How can an antibody hold a surface where aromatic and aliphatic side chains lie among amides and charges? This site on the probable Fe(2+)-trafficking protein poses that problem across helices and loops: covering the greasy groups risks leaving polar ones without partners.

Target: MSRTIFCTFLQREAEGQDFQLYPGELGKRIYNEISKEAWAQWQHKQTMLINEKKLNMMNAEHRKLLEQEMVNFLFEGKEVHIEGYTPEDKK

Starting antibody Fv: VH: QITLKESGPTLVKPTQTLTLTCTFSGFSVSSPDVVLSWIRQPPGKALEWLASILSEVLKFYNPSLKSRLTVTKDTSKNQVVLTMTNMDPVDTATYYCARTRNTAFDYWGQGTLVTVSS VL: DIQMTQSPSSLSTSVGDRVTITCRASQDIGDFLAWYQQKPGKAPKLLIYDADKLQSGVASRFSGSGSGTDFTFTISSLQPEDVATYFCQQSYTYELTFGQGTKLEIK

The predicted pose of the binder on its target:
Amino acid sequence: MSRTIFCTFLQREAEGQDFQLYPGELGKRIYNEISKEAWAQWQHKQTMLINEKKLNMMNAEHRKLLEQEMVNFLFEGKEVHIEGYTPEDKK
Amino acid sequence: QITLKESGPTLVKPTQTLTLTCTFSGFSVSSPDVVLSWIRQPPGKALEWLASILSEVLKFYNPSLKSRLTVTKDTSKNQVVLTMTNMDPVDTATYYCARTRNTAFDYWGQGTLVTVSS
Amino acid sequence: DIQMTQSPSSLSTSVGDRVTITCRASQDIGDFLAWYQQKPGKAPKLLIYDADKLQSGVASRFSGSGSGTDFTFTISSLQPEDVATYFCQQSYTYELTFGQGTKLEIK
């Protein structure tokens, strides 16, 4: 019962999420274009960003900043990844 | 078997802070695909969405109430907690927790009536 | 925010009748619409999601249709246990909003 989608982040077919988790139009885009694998990579990056920048999730501006970073990582990193973005060091 | 149960005070005085807990069984709140929400319903009126939480970093609040609301997950107790500050008699309602899938609420708790009065 | 307007506000029909309830969104919401049943003193129960998809375990007499701004919920043959209030809910934005409800009674 898995969904196969073309993952915008991975630039290949991969297993999509079972349900739309993130609300609204952005959430629909994530559901359609971002695989389980890519979502897991963002969640890891997100945790690191919160710790490194000491973000306060009670702060609306910090939550909005984090949403923008999500969009950059999942979608705009694809546009920049080809030309100047170096993937995170695996080791 | 999935169940959700709200707990907390049933009577609150104006200006006090309301804290409600939703306890879950049949699934883990720490799962990456679990979204939990709080919804309220004043007597005889429409449902009003309050907040949703996927993780401590992915939370959404009703904009008209956002300065008053905080939602958190307690993964060690398999619970989600809602805090609402500065309660007023207009906040009298039945408060529900629910699981969200495909942006709809597929499982609901039984609800708890919270009365705000002097 | 996105306002959801239901009609009618109340309806009284007979067992076996076809019931139709409509929901109108203040803007195009695609198919991001759900329908709920709520009986007195009980929590809502999800019937339909994504405008026309039947939730698991829900009777096939319930259906939904529509997209954009105009949505319809149908009970093909009213049963006594269907007496309830019915609500629509949009999820096109993160600010989820509900219709005001339609109270369904049996004559």

Every structure and binding effect here is computed, not measured. Numbering is sequential along each chain. Antibody residues are marked heavy or light, and all others are the target's. Each candidate is built on, and compared with, the best design so far, called the parent.

Heavy R101 rests against target F19. Is R to V at heavy position 101 tolerated without loss of affinity?

Prediction: No, affinity is lost. No reliable pose emerges, but valine may be too short to reach the ring.

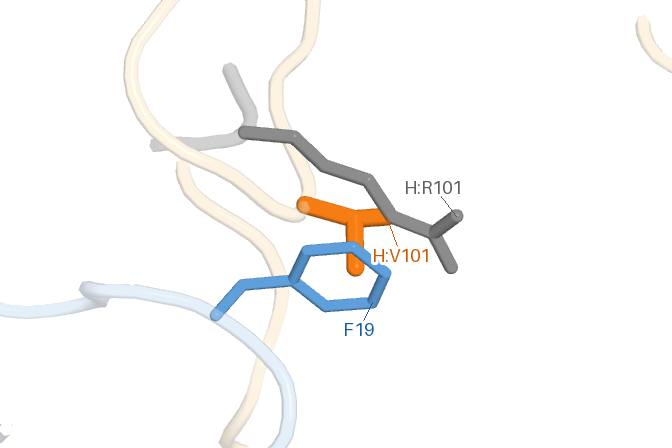
R to V at heavy 101 beside target F19, with the old side chain gray, the new orange and the target blue. Only one of the repeated predictions is pictured each time, with dashes for its possible hydrogen bonds; a bond that most other predictions lack is treated as absent in the text.

Heavy D33 lies against L21, while heavy Y61 has no steady partner. Should D to Y at heavy position 33 with Y to D at heavy position 61 be avoided?

Prediction: Yes, binding drops. The pose is uncertain, and neither swap can be blamed alone.

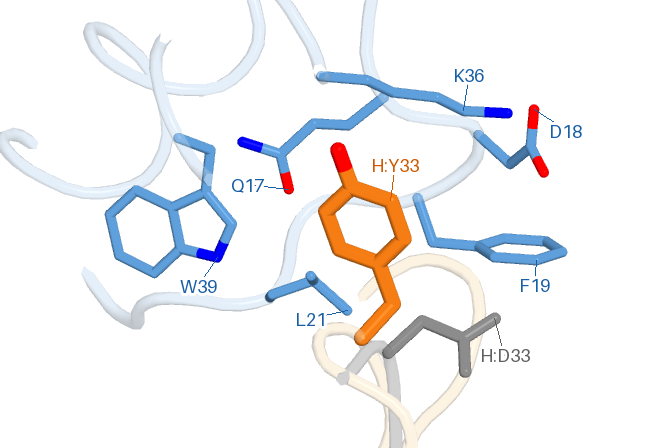
D to Y at heavy 33, near target F19, L21 and W39.

Heavy L58 grazes Y22, W39 and Q46, so if I introduce L to S at position 58, does binding go down?

Prediction: Yes, it drops. With no dependable pose, the cause is unclear, though serine may be too small to engage these neighbours.

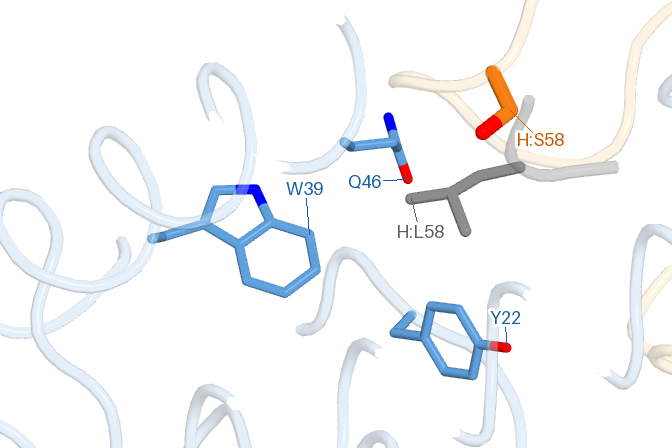
L to S at heavy 58, near target Y22, W39 and Q46.

Heavy N102 touches F19 and hydrogen-bonds to the Q20 backbone, while light Y94 brushes P23. Is N to D at heavy position 102 tolerated alongside Y to S at light position 94?

Prediction: No, affinity falls, and the pose is unsettled. Aspartate lacks asparagine's hydrogen-bond donor, which could matter, but either swap may be responsible.

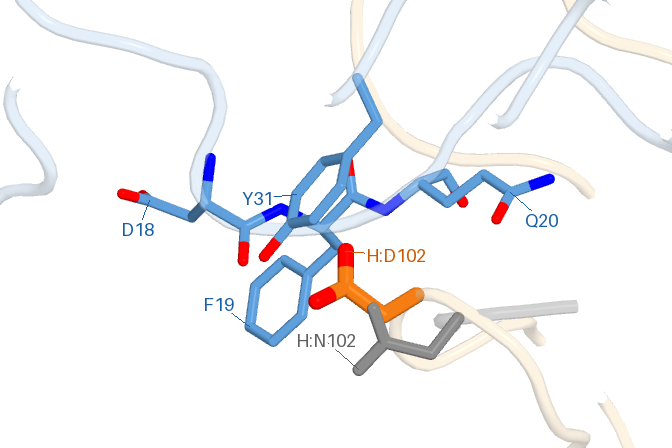
N to D at heavy 102, near target F19 and Q20.

Light F32 leans on K28. Should F to N at light position 32 be avoided?

Prediction: No, it boosts binding, and this candidate becomes the parent. Light N32 hydrogen-bonds to E25 and K28, and light D50 gains a salt bridge to K28. A small amide probably suits this charged patch better than a phenyl ring.

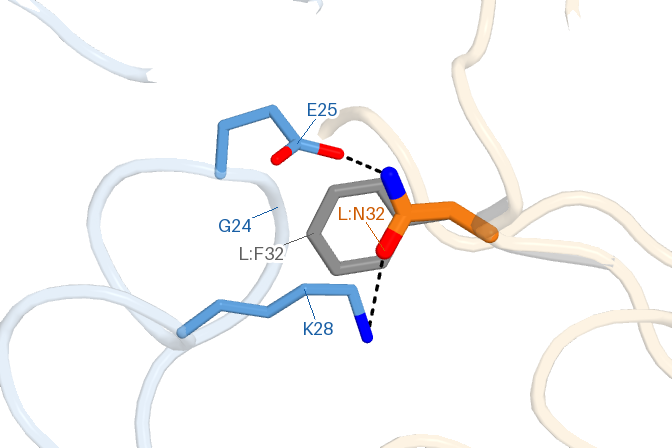
F to N at light 32, near target E25 and K28.

Heavy N102 hydrogen-bonds to the Q20 backbone, so if I introduce N to L at position 102, does binding go down?

Prediction: Yes, it drops steeply, leaving no trustworthy pose. Leucine is similar in size but its side chain cannot hydrogen-bond, suggesting that the amide matters.

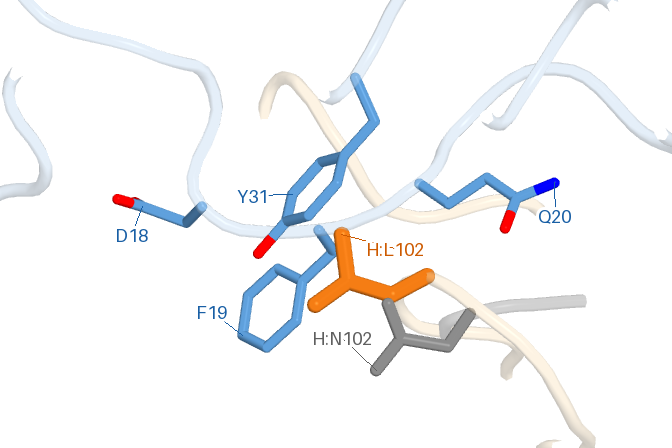
N to L at heavy 102, near target F19 and Q20.

Light G30 makes no lasting target contact. Is G to K at light position 30 tolerated without loss of affinity?

Prediction: Yes, affinity even improves, and the swap is kept. Light K30 forms a salt bridge with E25, likely because lysine supplies both reach and an opposite charge.

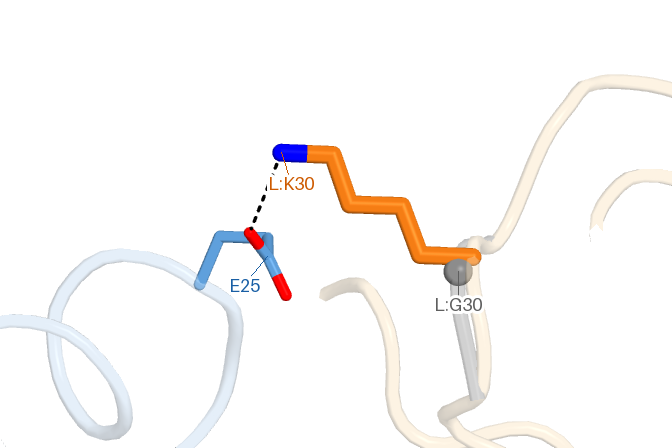
G to K at light 30, near target E25.

Heavy S55 has no consistent partner, and heavy V57 sits against Q46 and I50. Should S to G at heavy position 55 with V to I at heavy position 57 be avoided?

Prediction: No, binding rises, and both carry forward. Heavy G55 skims Q43, and heavy I57 keeps valine's partners. Heavy L54 gains Y22 and heavy T103 gains P23, while heavy F60 and light Y94 leave P23 and light K30 loses its bridge. Added flexibility or bulk may reseat the loop, but the effects cannot be separated.

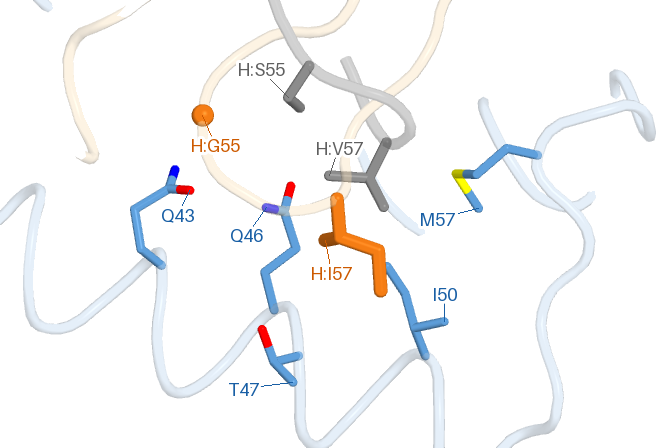
S to G at heavy 55 and V to I at heavy 57, near target Q43, Q46 and I50.

Light Y92 only brushes G24 and E25, so if I introduce Y to G at position 92, does binding go down?

Prediction: Yes, it drops. Glycine keeps the same faint contacts, so they do not explain the loss.

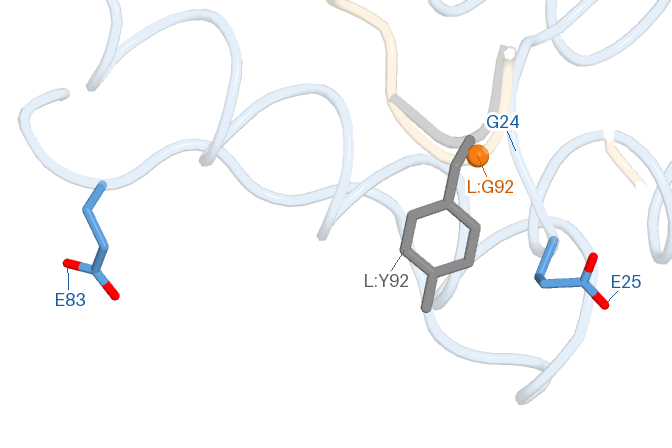
Y to G at light 92, near target G24 and E25.

Heavy N102 holds F19 and the Q20 backbone, and heavy T103 meets Q20 and P23. Is N to L at heavy position 102 tolerated with T to E at heavy position 103?

Prediction: No, much affinity is lost, and no clear pose forms. The leucine swap is costly alone in an earlier parent, so glutamate's share is unknown.

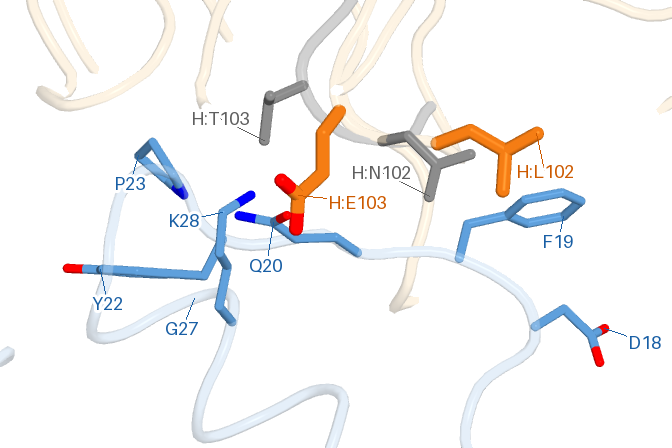
N to L at heavy 102 and T to E at heavy 103, near target F19, Q20 and P23.

Heavy V35 touches L21, and light N32 hydrogen-bonds to E25 and K28. Should V to I at heavy position 35 with N to F at light position 32 be avoided?

Prediction: Yes, binding drops sharply, without a convincing pose. Phenylalanine cannot make the amide's bonds, though isoleucine may also contribute.

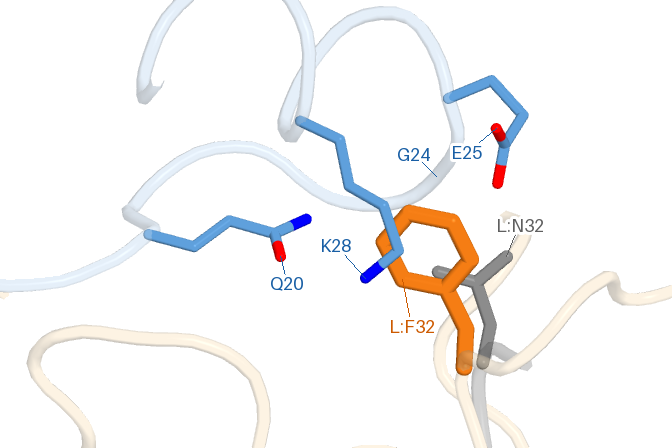
N to F at light 32, near target E25 and K28.

Heavy V35 rests on L21, so if I introduce only V to I at position 35, does binding go down?

Prediction: Yes, by a wide margin. Heavy I35 still meets L21, but heavy L54 loses Y22 and W39, and heavy L58 loses Y22. The extra carbon may wedge a snug interface apart.

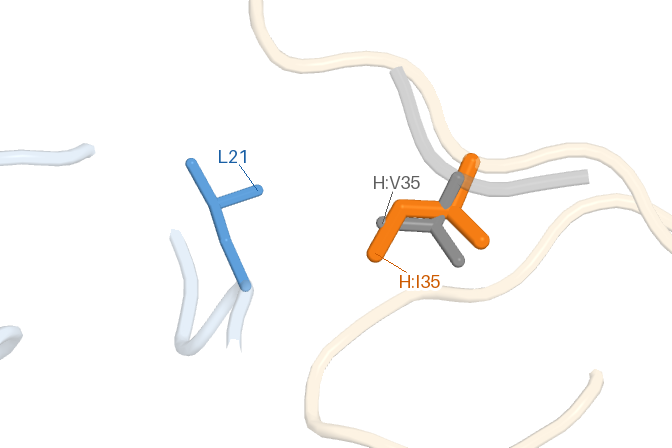
V to I at heavy 35, near target L21.

Light Y94 now hydrogen-bonds to R63. Is Y to M at light position 94 tolerated without loss of affinity?

Prediction: No, affinity is lost. Methionine settles against Y22 and P23, while heavy L54 loses Y22. The new packing apparently cannot repay that loss and the missing hydrogen bond.

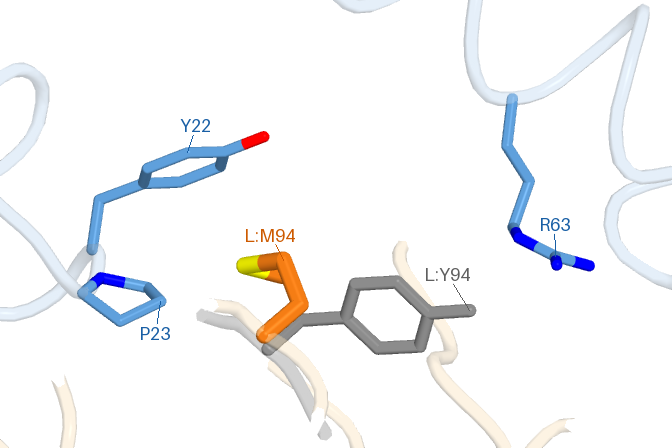
Y to M at light 94, near target Y22, P23 and R63.

Heavy L58 lies against Y22, and light D50 forms a salt bridge with K28. Should L to D at heavy position 58 with D to Y at light position 50 be avoided?

Prediction: No, the pair greatly boosts binding and joins the parent. Heavy D58 hydrogen-bonds to Q46, and light Y50 to Q20. The pose shifts, bringing heavy I57 onto M57 and heavy F60 onto P23, and moving heavy Y61 from M58 to R63. Heavy D33 leaves L21, and heavy L54 leaves W39. Pairing both glutamines may favor the new seating, but neither swap earns sole credit.

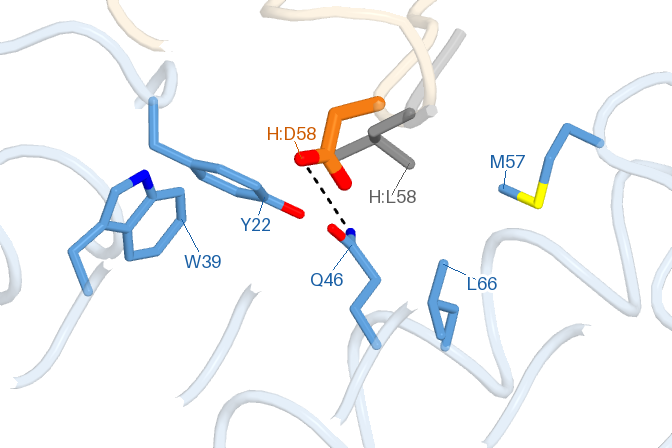
L to D at heavy 58, near target Y22, W39 and Q46.

Light T93 scarcely reaches G24, so if I introduce T to S at position 93, does binding go down?

Prediction: No, it holds about steady, and the parent stays. Serine grazes G24 too, although heavy T70 loses M58. Threonine's methyl group seems to add little.

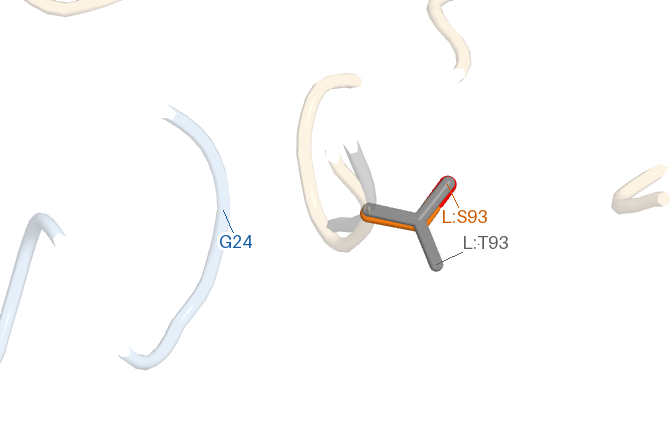
T to S at light 93, near target G24.

Heavy R101 touches F19, while light Y92 lies against E25, their backbones hydrogen-bonded. Is R to K at heavy position 101 tolerated with Y to Q at light position 92?

Prediction: No, affinity falls. Heavy K101 keeps F19, but light Q92 only skims P23, G24 and E25. The pose shifts, adding contacts that include a salt bridge from heavy D58 to R63, while heavy-chain packing on Y22, P23 and M57 is reduced. The losses probably outweigh the gains, with neither swap isolated.

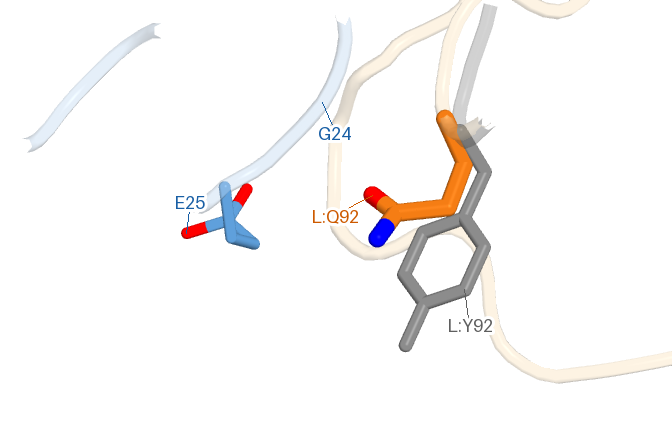
Y to Q at light 92, near target G24 and E25.

The best design overall is predicted to bind far better than the start. Its light chain carries G to K at position 30, F to N at 32 and D to Y at 50. Its heavy chain carries S to G at 55, V to I at 57 and L to D at 58.

Final design: VH: QITLKESGPTLVKPTQTLTLTCTFSGFSVSSPDVVLSWIRQPPGKALEWLASILGEIDKFYNPSLKSRLTVTKDTSKNQVVLTMTNMDPVDTATYYCARTRNTAFDYWGQGTLVTVSS VL: DIQMTQSPSSLSTSVGDRVTITCRASQDIKDNLAWYQQKPGKAPKLLIYYADKLQSGVASRFSGSGSGTDFTFTISSLQPEDVATYFCQQSYTYELTFGQGTKLEIK

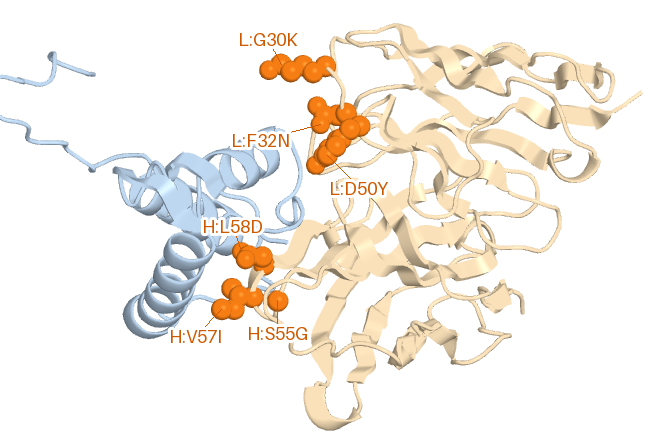
The final complex, with the target pale blue, the antibody pale orange and side chains that differ from the start as orange spheres.

What does this target want from a binder? The predictions favor closely fitted nonpolar side chains over its greasy surface: heavy V35 and heavy L54 on L21, heavy F60 on Y22 and P23, and heavy I57 on I50 and M57. Beside F19, they favor long heavy R101 and the amide of heavy N102, which bonds to the Q20 backbone.

Around E25 and K28, they favor complementary charges at light 30 and 31 and an amide at light 32, all paired with the target in the final model. Heavy D58 and light Y50 are favored together, as hydrogen-bond partners for Q46 and Q20. The predictions argue against extra bulk at heavy 35, leucine at heavy 102, valine at heavy 101, serine at heavy 58, phenylalanine at light 32, and giving up the tyrosines at light 92 and 94.